The target is a DUF1311 domain-containing protein from Gammaproteobacteria.

Target sequence: MRFLLVFNLVLMSFCAQAQEREIPEDCEVLEGWVTVWIDQVRQAREQIINLKMEGQAPDSDLESKYEYVKYESERFSKAFETRCNSQGFQAQN

Starting antibody Fv, numbered sequentially along each chain: VH: QITLKESGPTLVKPTQTLTLTCTFSGFSLSTKGVGVSWIRQPPGKALEWLALIRYNDNTLNNPSLKSRLTVTKDTSKNQVVLTMTNMDPVDTATYYCARGLSHKPFDYWGQGTLVTVSS VL: DIQMTQSPSSLSTSVGDRVTITCRASQGIYYRLAWYQQKPGKAPKLLIYEASKLRSGVASRFSGSGSGTDFTFTISSLQPEDVATYFCQQNIDLPYTFGQGTKLEIK

Every structure and every verdict on binding here is a computed prediction, and none has been measured.

The first candidate carries heavy-chain N58->D and light-chain D93->S. In the starting design, N58 hydrogen-bonds to target D26, while D93 lies against target W33 and hydrogen-bonds to it. The candidate scores far below the start, which remains the current lead. No reliable complex is predicted. An aspartate at 58 would plausibly repel D26, and serine may cover less of W33, so either edit could be responsible.

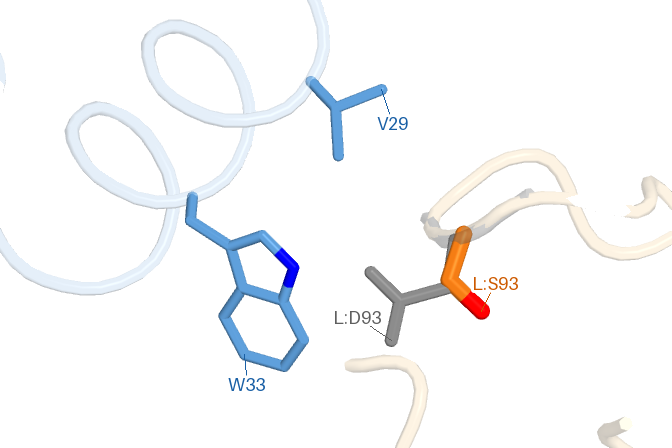
Light-chain D93->S is overlaid on the starting pose near target V29 and W33, with the old side chain gray, the new one orange and target residues blue. Here and below, any dashes link polar atoms that lie close in one sampled model; some don't hold up in repeat predictions, and the text doesn't count them.

Next come heavy-chain H103->N and light-chain Y30->F. H103 rests on target E28, E31 and G32, hydrogen-bonding to E31 and the E28 backbone. Y30 covers target W33, V36, W37 and Q40. This pair scores above the start and becomes the current lead. N103 keeps the backbone bond and F30 covers the same patch, although light-chain D93 loosens from W33. The largely hydrophobic patch may prefer a ring with no hydroxyl to bury, or the smaller asparagine may fit more easily against the helix.

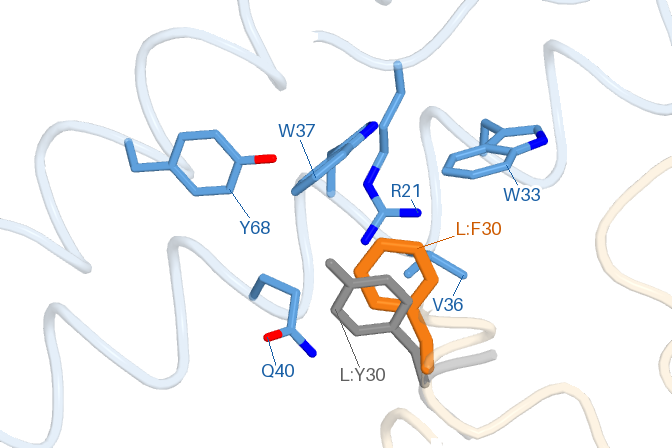
Light-chain Y30->F is shown with target W33, V36, W37 and Q40.

Heavy-chain R54->Q is tried with light-chain F30->W. R54 forms salt bridges with target D26 and E28, and F30 occupies the patch around target W33 and W37. The result scores far below the current lead, and no dependable binding geometry emerges. Glutamine gives up the positive charge facing those acids, and tryptophan may be too bulky for the patch.

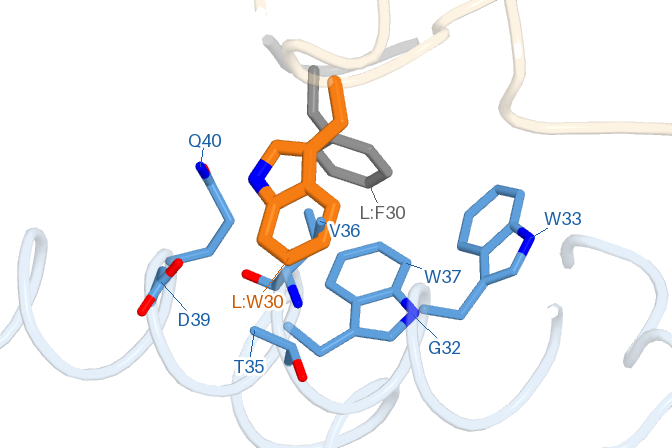
Light-chain F30->W is superimposed on the earlier pose beside target W33, V36, W37 and Q40.

Another candidate combines heavy-chain S102->D with light-chain D93->P. S102 hydrogen-bonds to target E28, whereas D93 now only grazes target P24, V29 and W33. It scores far below the current lead, and the antibody cannot be placed with confidence. A carboxylate next to E28 is a likely source of repulsion, while proline could distort CDR-L3.

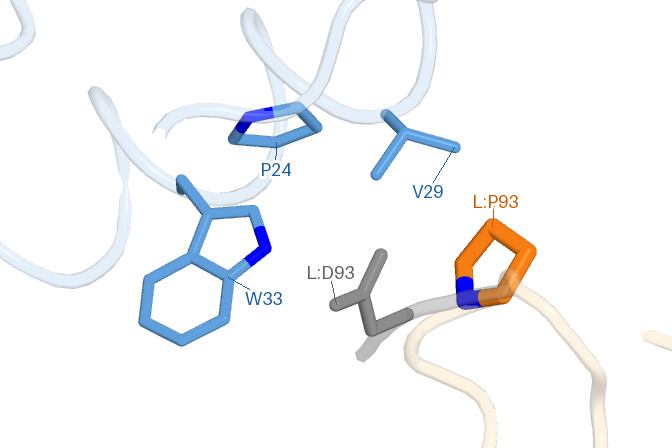
Light-chain D93->P is laid onto the earlier pose near target P24, V29 and W33.

Heavy-chain L60->I and light-chain Y31->F follow. L60 brushes target D26, and Y31 leans on target V36 while hydrogen-bonding to D39. Together the edits score far below the current lead, leaving the binding mode uncertain. Phenylalanine lacks the hydroxyl that can bond to D39, which may explain the drop, though the altered branching at 60 cannot be excluded.

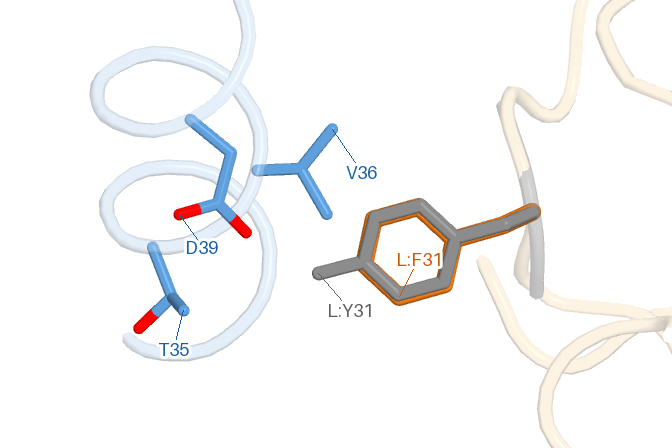
Light-chain Y31->F is overlaid on the earlier pose with target T35, V36 and D39.

The next edits are heavy-chain N103->S and light-chain F30->V. N103 bonds to the backbone of target E28, and F30 spans target W33, V36, W37 and Q40. This candidate scores about level with the current lead and is not carried forward. S103 has no stable contact, and V30 keeps the patch apart from W33. Heavy-chain Y55 takes over from heavy-chain S102 in hydrogen-bonding to E28. Valine seems to supply enough hydrophobic surface in this combination.

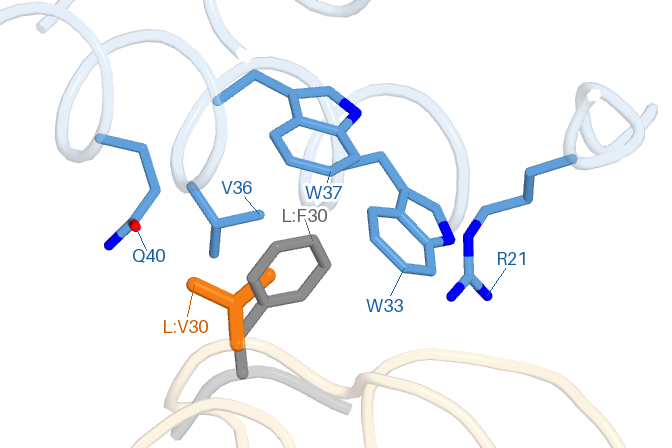
Light-chain F30->V appears beside target W33, V36, W37 and Q40.

Heavy-chain R54->H comes with light-chain Y31->S. R54 pairs with target D26 and E28, and Y31 reaches target V36 and D39. The combination scores far below the current lead and yields no trustworthy model of the complex. Histidine is shorter than arginine and mostly uncharged, and serine probably cannot reach D39, so both sites may suffer.

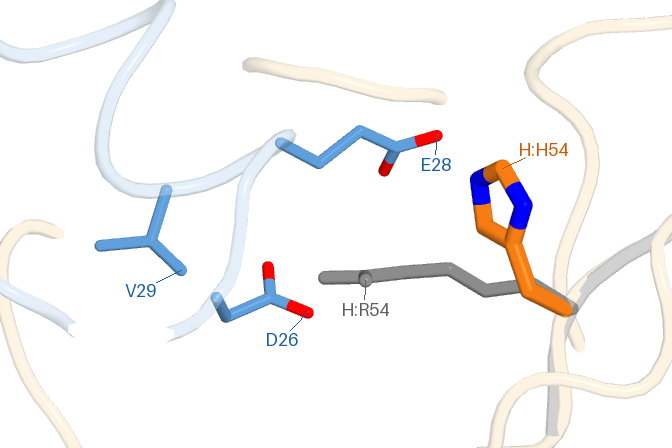
Heavy-chain R54->H is superimposed on the earlier pose near target D26, E28 and V29.

Heavy-chain N103->Y and F106->P both lie in CDR-H3. N103 holds the backbone of target E28, while F106 has no lasting contact with the target. The pair scores below the current lead and is dropped. Y103 hydrogen-bonds to target E31 and presses on E31 and G32, and P106 stays out of contact. Some packing is gained elsewhere, but heavy-chain R54 loses its salt bridge to target D26 and heavy-chain S102 its bond to E28. The large ring may be unsettling its neighbours.

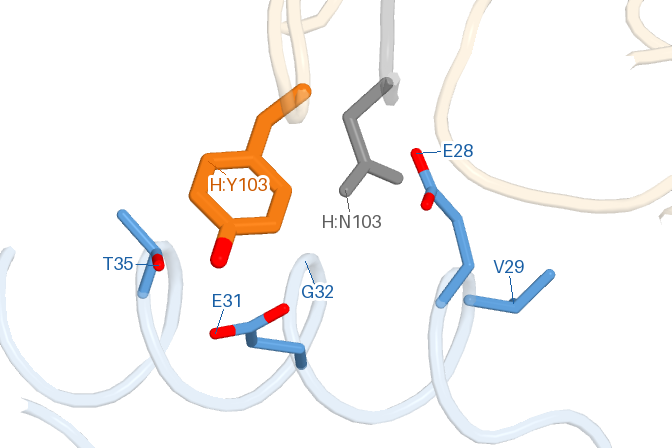
Heavy-chain N103->Y is shown against target E28, E31 and G32.

Heavy-chain F106->P is now paired with light-chain I92->L. F106 does not engage the target, and I92 sits against target W33 while hydrogen-bonding to it through its own backbone. This candidate scores above the current lead and replaces it. L92 still touches W33 without that bond, P106 remains uninvolved, and the antibody shifts. Heavy-chain L52, N56 and N58 gain contacts with target E28, the Q87 backbone and F89 respectively, while the salt bridge from heavy-chain R54 to target D26 is among the losses. A reshaped CDR-H3 or a different fit on W33 could favor the new seating.

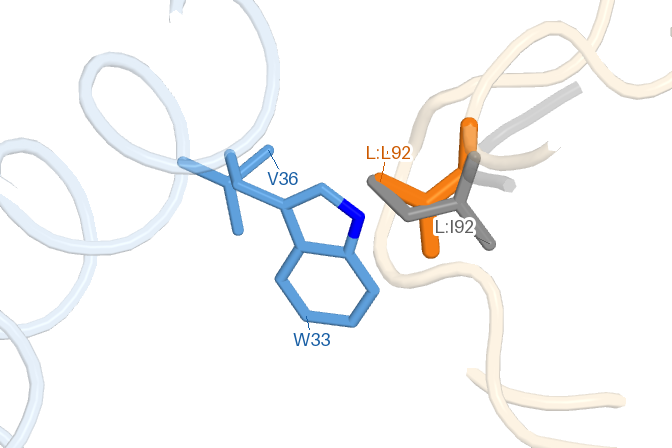
Light-chain I92->L is drawn with target W33 and V36.

The following candidate has heavy-chain N103->G and light-chain L92->I. In the shifted pose, N103 hydrogen-bonds to target E31 and L92 rests on target W33. It scores below the current lead. I92 recovers its backbone bond, but G103 makes no persistent contact, light-chain D93 slips from W33, and heavy-chain N56 releases target Q87. Glycine may loosen the loop, or isoleucine may undo part of the previous gain.

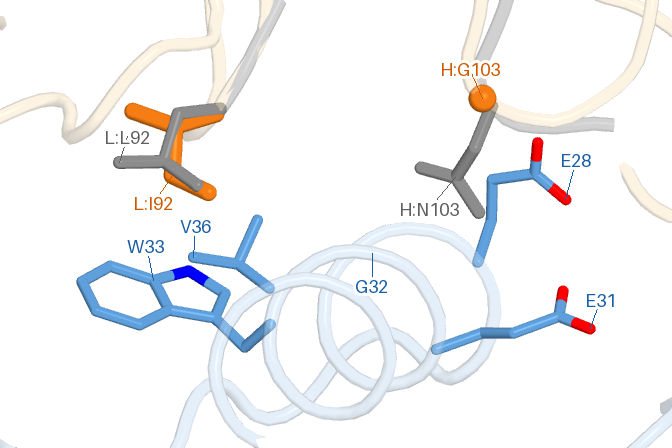
Light-chain L92->I and heavy-chain N103->G appear with target E28, E31, G32 and W33.

Heavy-chain S102->G accompanies light-chain Y31->L. S102 now hydrogen-bonds to target E31, and Y31 lies over target V36 and D39, bonding to the latter. The current lead scores above this pair and stays. G102 only skims target E28, and L31 falls out of contact. The antibody moves, with heavy-chain R54 trading its salt bridge to E28 for one to target D26. Removing two hydroxyls that serve acidic partners probably leaves it less well anchored.

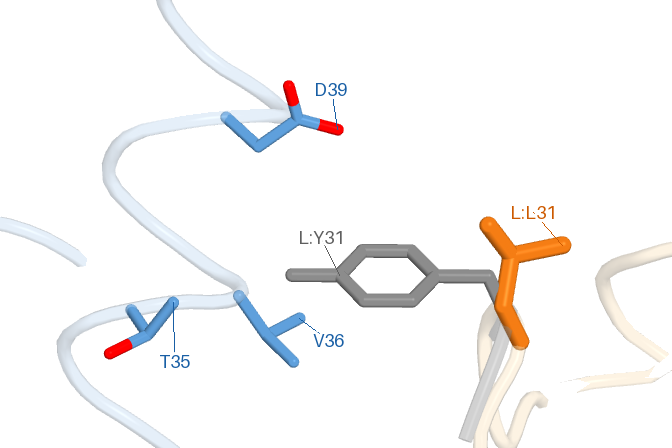
Light-chain Y31->L is shown near target T35, V36 and D39.

Next are heavy-chain Y55->N and light-chain F30->L. Y55 hydrogen-bonds to the backbone of target G88, and F30 covers its usual patch on the helix. These edits score far below the current lead. N55 loses touch with the target, and L30 retains only target V36 and W37. The pose changes, giving up the heavy-chain contacts with target Q87 and F89. Since valine is tolerated at 30 in an earlier pairing, the loss of Y55 may matter here, though leucine's shape could too.

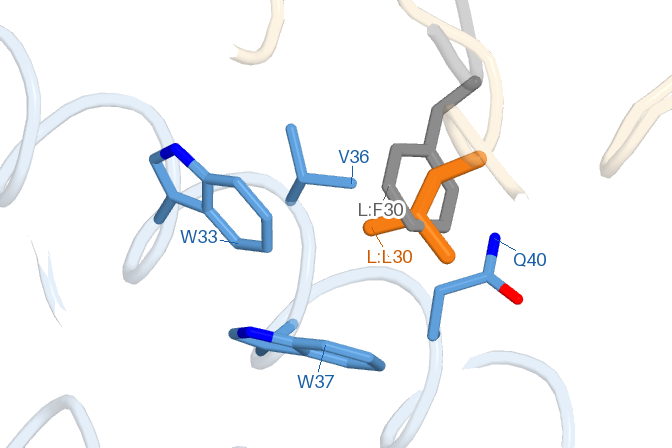
Light-chain F30->L is drawn beside target W33, V36, W37 and Q40.

Light-chain F30->T and Y96->W are made together. F30 lies across target W33, V36, W37 and Q40, while Y96 has only glancing contact with target E28 and V29. The candidate scores far below the current lead, and its placement on the target is unresolved. Threonine is about the size of valine but polar, which may suit the patch poorly, and tryptophan at 96 could crowd the interface.

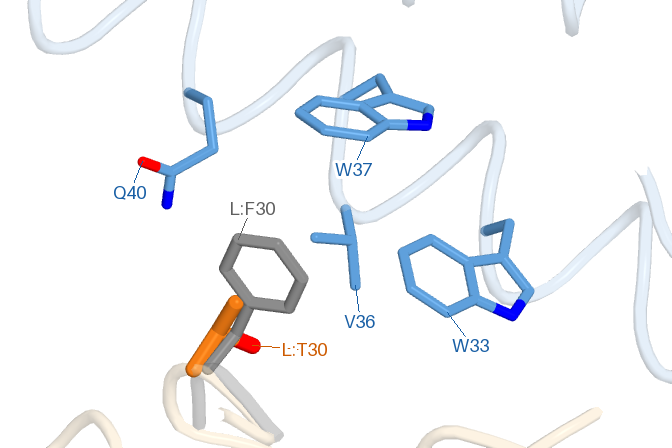
Light-chain F30->T is laid onto the earlier pose with target W33, V36, W37 and Q40.

Heavy-chain N103->W is combined with light-chain L92->I. Beforehand, N103 bonds to target E31 and L92 meets target W33. The result scores far below the current lead. W103 both bonds to and leans on E31, and I92 adds its backbone bond to W33, so the contacts do not explain the fall. The same edit at 92 costs less alongside glycine, which suggests that bulk at 103 is unwelcome.

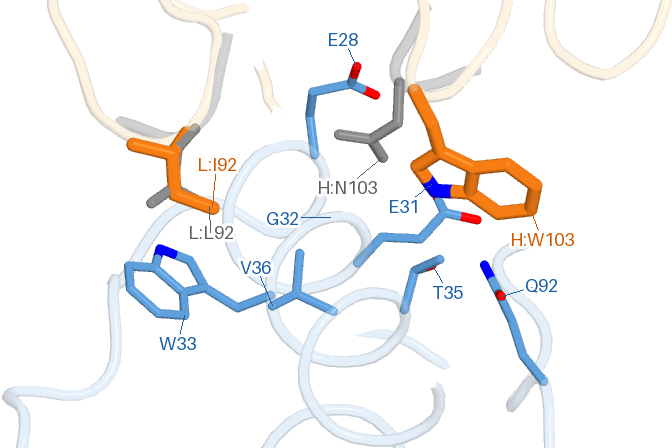
Heavy-chain N103->W and light-chain L92->I are shown with target E28, E31, G32 and W33.

Heavy-chain N103->H and light-chain F30->Y restore two starting residues. They replace the asparagine bonded to target E31 and the ring covering target W33, V36, W37 and Q40. This reversal scores far below the current lead. H103 bonds to target E28 and touches G32, Y30 misses W37, and the heavy-chain contacts with target Q87 and F89 disappear. The asparagine and phenylalanine pair seems to fit this helix better in both backgrounds, though their separate contributions remain unknown.

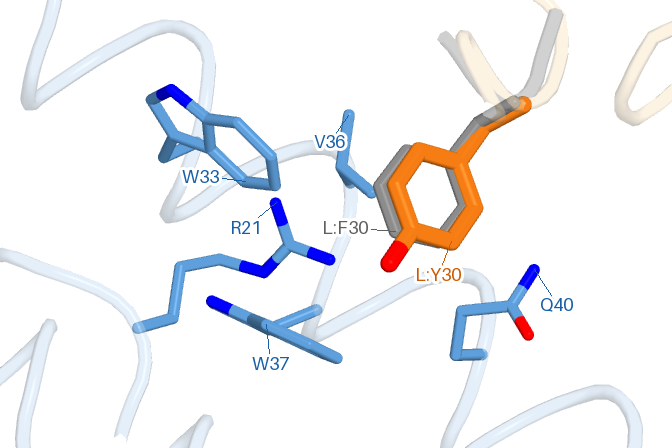
Light-chain F30->Y appears with target W33, V36, W37 and Q40.

Heavy-chain G33->K and G35->N put side chains on two CDR-H1 glycines, neither of which has a consistent target contact. The candidate scores above the current lead and takes its place. N35 hydrogen-bonds to target E28, while K33 finds no regular partner. Heavy-chain L52 leaves E28, and heavy-chain N56 releases target Q87. The new bond is a plausible source of the gain, but lysine may also help through longer-range attraction to the acidic surface.

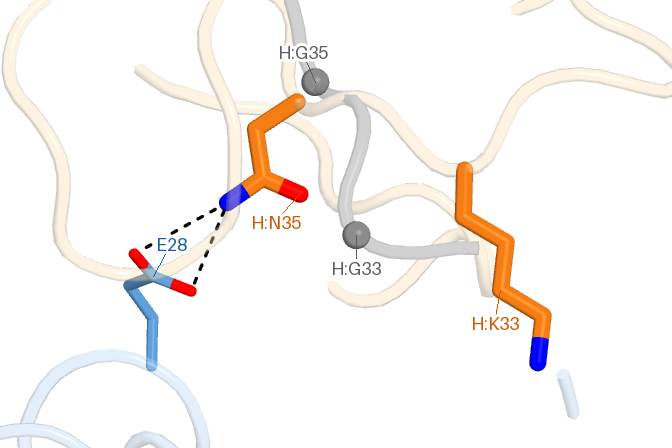
Heavy-chain G35->N and G33->K are shown with target E28.

This last candidate is the best overall, scoring far above the start with a confidently predicted interface. It carries heavy-chain G33->K, G35->N, H103->N and F106->P, with light-chain Y30->F and I92->L.

Final design: VH: QITLKESGPTLVKPTQTLTLTCTFSGFSLSTKKVNVSWIRQPPGKALEWLALIRYNDNTLNNPSLKSRLTVTKDTSKNQVVLTMTNMDPVDTATYYCARGLSNKPPDYWGQGTLVTVSS VL: DIQMTQSPSSLSTSVGDRVTITCRASQGIFYRLAWYQQKPGKAPKLLIYEASKLRSGVASRFSGSGSGTDFTFTISSLQPEDVATYFCQQNLDLPYTFGQGTKLEIK

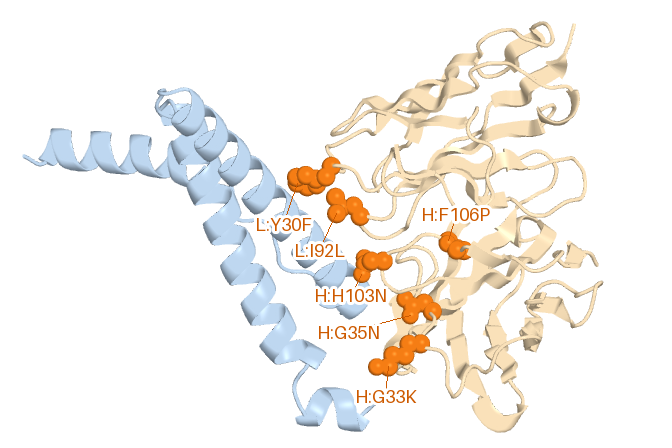
The whole final complex is shown with the target pale blue, the binder pale orange and the side chains that differ from the start as orange spheres.

The predictions favor a heavy chain that meets the target's acidic stretch with positive charge and compact hydrogen-bond donors. In the final model, heavy-chain R54 forms salt bridges with target E28 and E31, heavy-chain N35 bonds to E28, and heavy-chain L60 rests on target D26 and E28. Heavy-chain N103 holds the target backbone at E28 and G32.

From the light chain, the predictions favor hydrophobic coverage of the helix: F30 over target W33, V36, W37 and Q40, L92 on target W33, and the unedited L94 on target V29. Hydrogen bonds flank this patch, from light-chain Y31 to target D39 and from light-chain D93 to target W33.

Because every candidate carries two edits, the cautions for single positions are inferences. The predictions weigh against acids at heavy-chain 58 or 102, aromatic rings at heavy-chain 103, tryptophan or threonine at light-chain 30, and replacing either heavy-chain R54 or light-chain Y31.